The target was [ribosomal protein bS18]-alanine N-acetyltransferase from Brevibacterium.

Target sequence: MRWWDIDRVAELDSVLFGADTWTPEFFWSQLASPVARMTIAVGPGDLLCGYVGVSVSGPQADILTIGTAPQAQGRGLGRRLLEHATDCARSAGAEVLHLEVAADNEPALGLYRSRGFEELGRRPGYYAGADAVVMRAFL

Starting binder sequence: QARIYFEGDELHVNFVAPDGRRRSRVFPFPRSPDLEANLDQLYEIALAIMSEVLALKAAAGPDSPAGKQLAEDVSRELKRLYRELRQ

All structures and outcomes below were computed predictions, and none was confirmed by experiment.

## Design 1: L54->E

L54, in the binder's first helix, lay against target E25, W28 and S29. As a variant of the starting design, L54->E was predicted to be a weaker binder. No reliable complex emerged, possibly because the substitution removed nonpolar cover from W28 and brought a like charge near E25. The starting design remained the incumbent, the best so far.

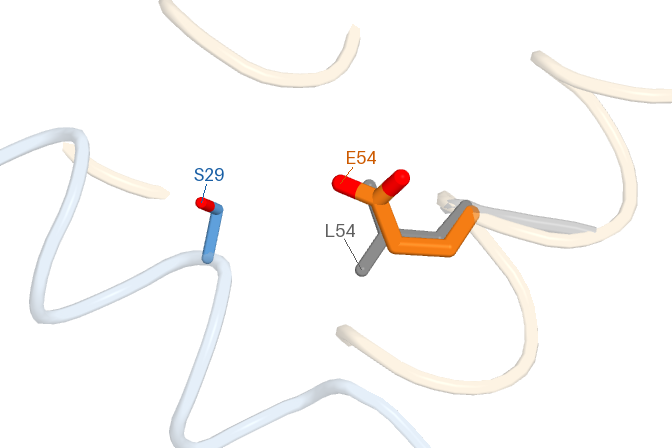
L54->E near target S29, with the old binder superimposed on the new pose, the old side chain in gray, the new one in orange and the target in blue. The close-ups each come from a single predicted structure, whose polar contacts are dashed; the discussion ignores those that don't recur across predictions.

## Design 2: L39->D

Binder L39, also in the first helix, rested on target W4. When L39->D was tried, modelled binding dropped. The binder could not be placed with confidence, but a short, strongly hydrated carboxylate would be a poor partner for a tryptophan ring face.

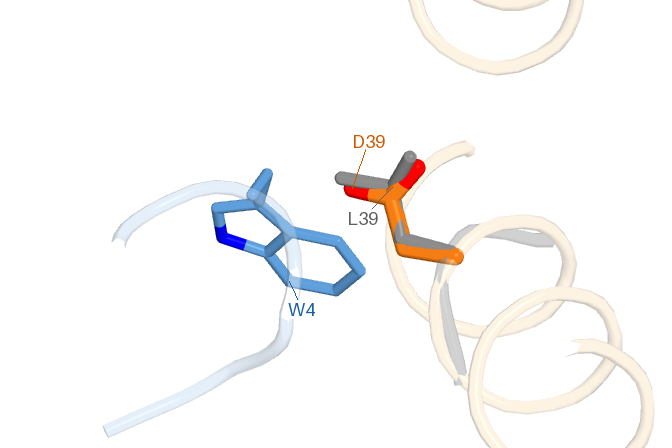
L39->D beside target W4.

## Design 3: K79->L

K79, in the binder's second helix, formed a salt bridge with target D7. Predicted affinity after K79->L improved, and this design became the incumbent. Leucine gave up the ion pair and settled against target W3 and W4. Burying these rings was probably worth more than a salt bridge that had to compete with water.

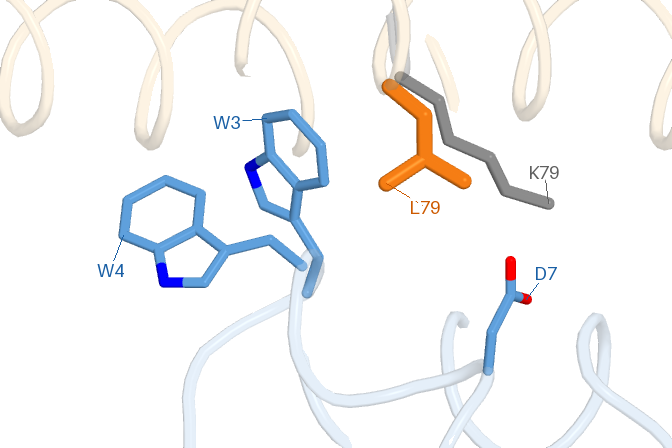
K79->L with target W3, W4 and D7.

## Design 4: Y43->M

Y43, in the binder's first helix, spanned target R2, W3 and W4. Relative to the incumbent, Y43->M was computed to be a far weaker binder. Its arrangement on the target was uncertain. A flexible thioether may have replaced neither the flat ring nor the polar character of tyrosine.

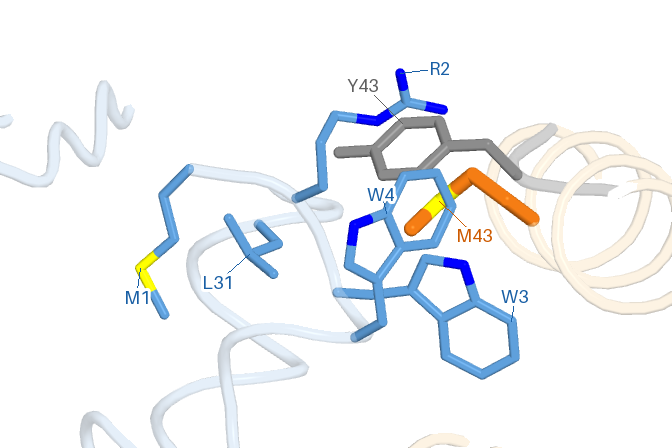
Y43->M among target M1, R2, W3, W4 and L31.

## Design 5: L79->Y

The incumbent's L79 touched target W3 and W4. With L79->Y, binding fell sharply in the model, and no dependable structure resulted. Since leucine had also outperformed lysine, the site seemed to suit a moderately sized aliphatic group, with perhaps too little room for a rigid ring.

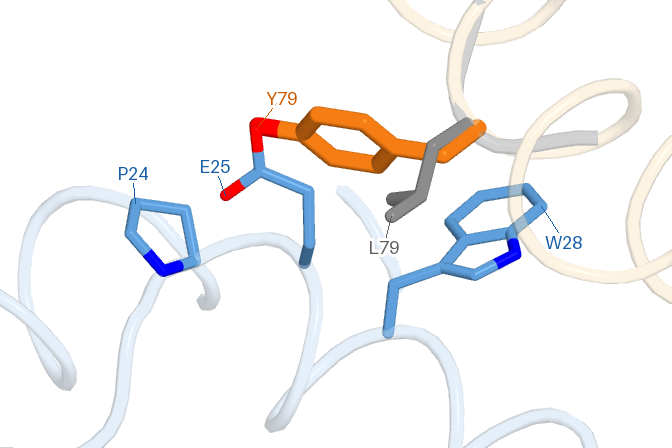
L79->Y with target P24, E25 and W28, the old binder overlaid on the new pose.

## Design 6: L47->Y

L47, in the binder's first helix, met a nonpolar patch formed by target W28, L31 and A32. Expected affinity after L47->Y was greatly reduced. The new contacts could not be trusted, although the longer tyrosine plausibly crowded the patch or buried its hydroxyl without a partner.

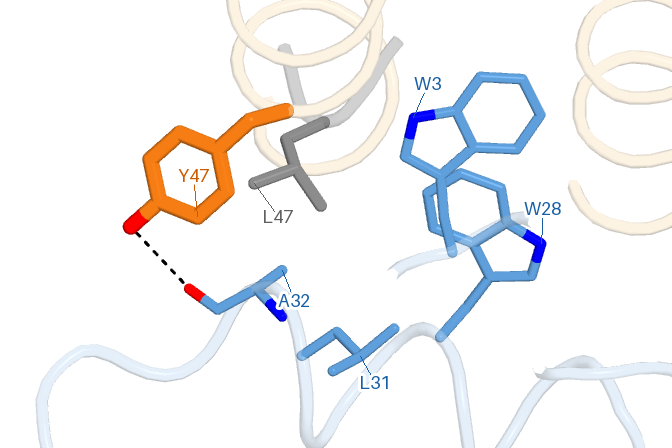
L47->Y facing target W3, W28, L31 and A32.

## Design 7: L39->K

In the incumbent, L39 only grazed target W4. The L39->K variant was predicted to bind more weakly. Lysine brushed W4 just as lightly, so the contacts did not explain the loss. Both charges had now fared worse than leucine, suggesting a preference for a nonpolar residue.

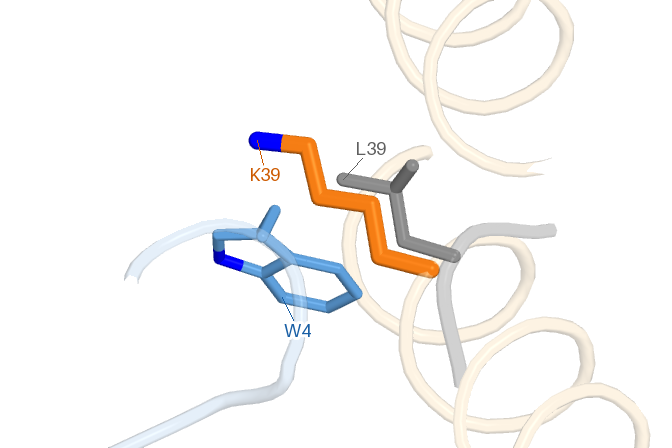
L39->K beside target W4.

## Design 8: Y43->K

Binder Y43 still covered target R2, W3 and W4. On trying Y43->K, computed binding dropped steeply, leaving no credible docked arrangement. Lysine removed the ring and probably added repulsion from the positive charge of R2.

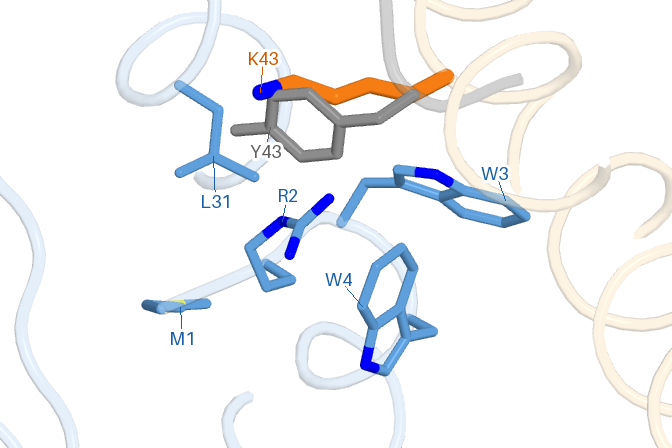
Y43->K among target M1, R2, W3, W4 and L31.

## Design 9: M50->K

M50, in the binder's first helix, leaned on target W28. Modelled affinity after M50->K was much lower, and the binding geometry was unresolved. Lysine resembles methionine in reach and flexibility, so the cost of burying its charge was a likely cause.

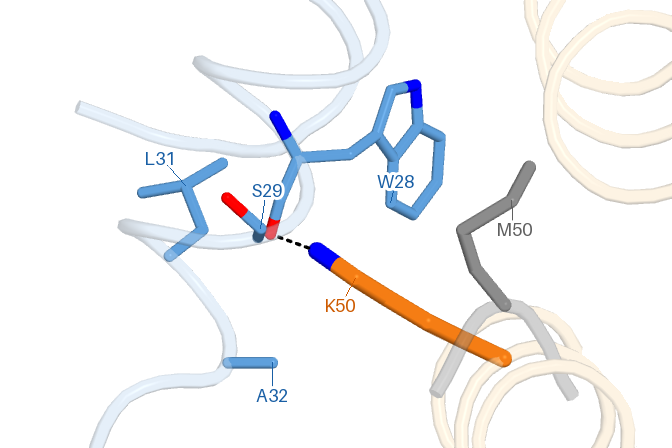
M50->K with target W28, S29, L31 and A32.

## Design 10: Y82->L

Y82, in the binder's second helix, contacted target W3 and W4. Against the incumbent, Y82->L was a far weaker binder in the prediction, with no well-defined complex. Hydrophobicity alone appeared insufficient here, and the paired tryptophans may have required the breadth and reach of an aromatic ring.

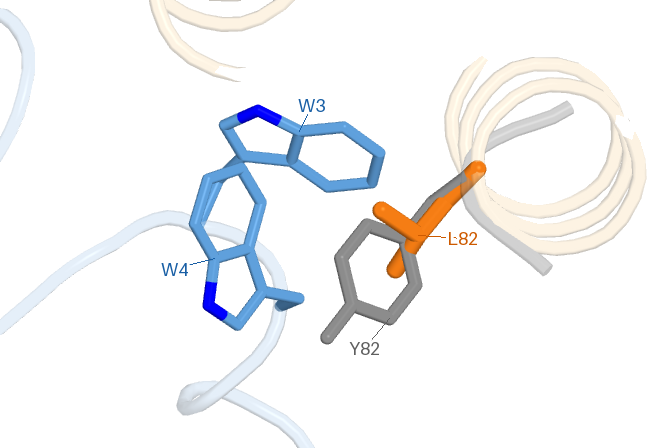
Y82->L beside target W3 and W4.

## Design 11: M50->L

Binder M50 offered target W28 an unbranched, sulfur-containing side chain. When M50->L was tried, predicted binding fell heavily, and the binder's placement became doubtful. Leucine is uncharged, so charge could not be the whole explanation at this position. Methionine's shape, or the attraction of its polarizable sulfur to an aromatic ring, probably mattered too.

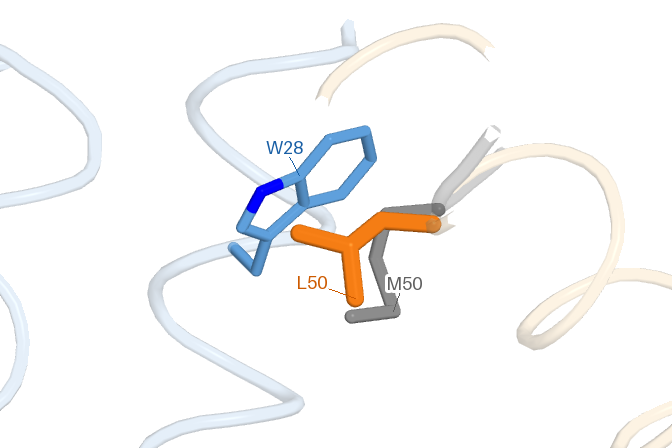
M50->L beside target W28.

## Design 12: L47->H

Binder L47 sat against target W28, L31 and A32. Computed affinity after L47->H was severely reduced, with no trustworthy contacts to inspect. Histidine, like tyrosine, is flat and partly polar, and the two results together suggested that this patch preferred an aliphatic side chain.

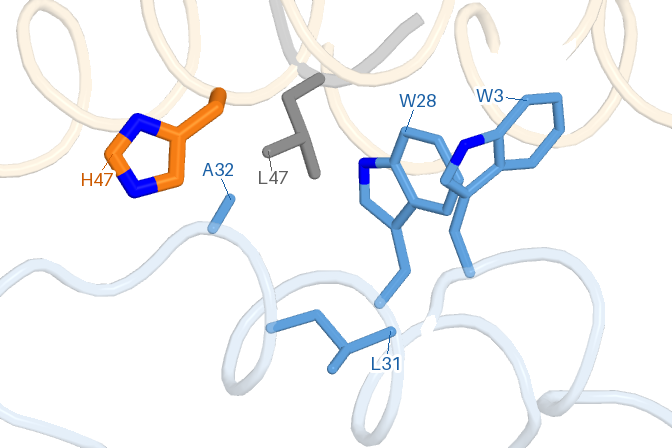
L47->H facing target W3, W28, L31 and A32.

## Design 13: M50->D

The incumbent retained M50 against target W28. As a variant of it, M50->D was expected to bind far more weakly, and its orientation was unreliable. Short and charged, aspartate presumably offered neither the reach nor the nonpolar surface of methionine.

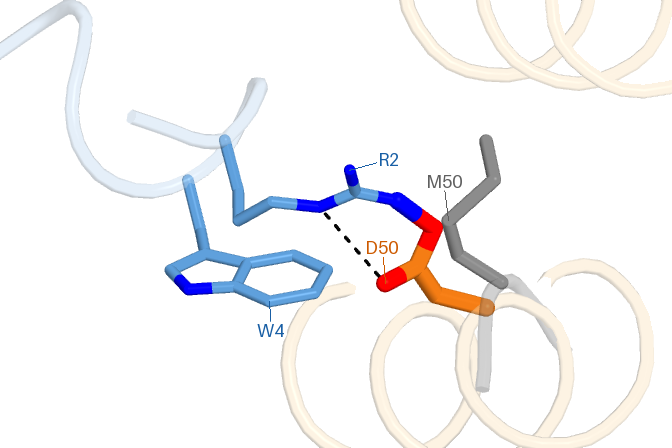
M50->D with target R2 and W4, the old binder superimposed on the new pose.

## Design 14: A46->G

The methyl group of A46, in the binder's first helix, touched target W3 and W28. With A46->G, modelled binding rose greatly, and this design became the incumbent. Glycine made only glancing contact with the two rings, while binder L47 gained a contact with target W3. Glycine usually costs helix stability, but removing the methyl may have let the surfaces fit more closely.

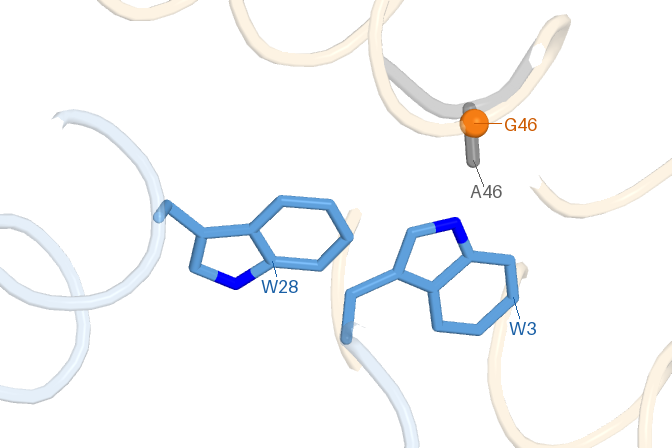
A46->G with target W3 and W28.

## Design 15: Y43->D

In the new incumbent, Y43 lay across target R2, W3 and W4 and made a backbone hydrogen bond to W3. Predicted affinity after Y43->D was essentially unchanged, and tyrosine was kept. Aspartate lost the packing against W3, preserved the other contacts and added a salt bridge to R2.

That ion pair, unavailable to methionine or lysine, may have offset the missing ring. Those substitutions were tested before the binder carried G46, however, so the position may also have become more tolerant.

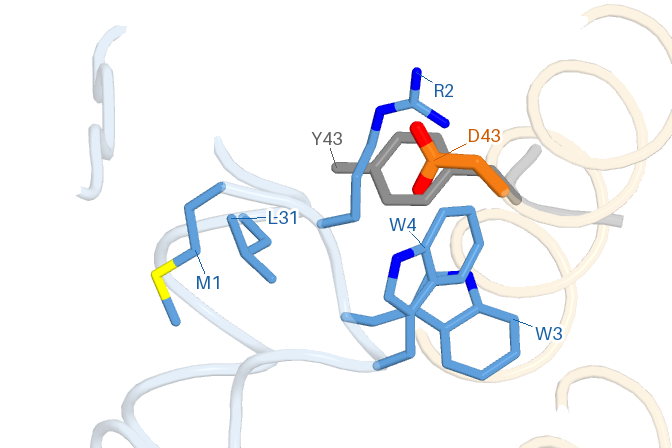
Y43->D among target M1, R2, W3, W4 and L31.

## Design 16: S75->H

S75, in the binder's second helix, scarcely reached target W28. The S75->H variant was predicted to be a stronger binder and replaced the incumbent. Histidine fitted against target I6, D7 and W28 and formed hydrogen bonds with D7 and W28. Its ring, able both to donate and to accept hydrogen bonds, probably filled a partly polar space that serine was too short to occupy.

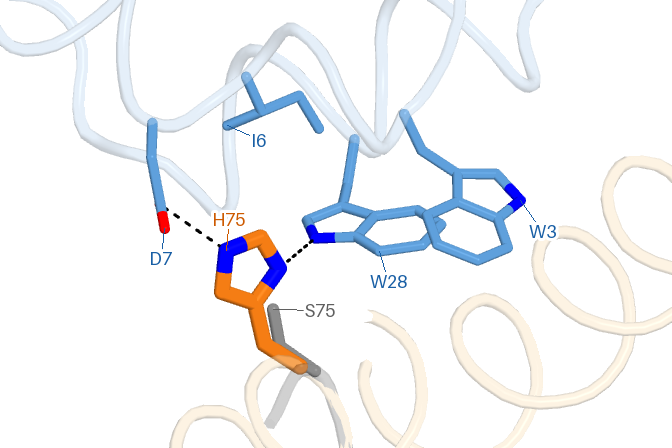
S75->H with target W3, I6, D7 and W28.

## Design 17: Y43->D alongside H75

Binder Y43 had kept its contacts with target R2, W3 and W4, including the backbone hydrogen bond. When Y43->D was tried again, computed binding held about steady, and the incumbent stayed.

Aspartate again exchanged packing against W3 for a salt bridge to R2, this time with a further hydrogen bond to W3. Elsewhere, binder L79 regained contact with target W3, while binder H75 no longer packed against target D7. The gains and losses apparently balanced.

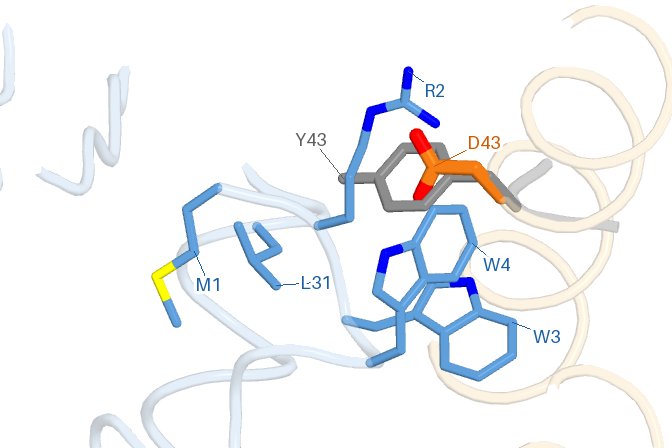
Y43->D with target M1, R2, W3, W4 and L31.

## What the predictions favored

Design 16 was the best overall. It carried A46->G, S75->H and K79->L, and was predicted to bind far better than the start, through a confidently modelled interface.

Final binder sequence: QARIYFEGDELHVNFVAPDGRRRSRVFPFPRSPDLEANLDQLYEIGLAIMSEVLALKAAAGPDSPAGKQLAEDVHRELLRLYRELRQ

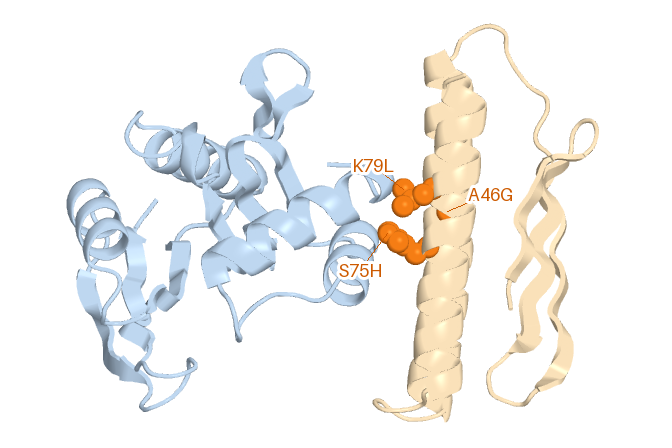
The whole final complex, with the target in pale blue, the binder in pale orange and the side chains that differ from the start as orange spheres.

The predictions favored a binder whose two helices fitted closely around target W3, W4 and W28. On the binder, this meant leucine at 47 and 79, methionine at 50 and aromatic tyrosine at 82, with leucine also preferred at 39 and 54. Glycine at 46 appeared to leave room for the target's rings. Binder L42 and L78 touched the same tryptophan cluster and D40 paired with target R2, but these were never varied.

Polar side chains were favored where they had specific partners, as binder H75 did in target D7 and W28, although at binder position 79 nonpolar packing outranked a salt bridge. With G46 present, binder position 43 accepted either tyrosine, covering target R2, W3 and W4, or aspartate, pairing with R2.

The binder substitutions to avoid, by these predictions, were charges at 39 and 50, glutamate at 54, methionine or lysine at 43, polar rings at 47 and tyrosine at 79. Even leucine was strongly disfavored at 50 and 82, suggesting that this surface selected for shape as well as hydrophobicity.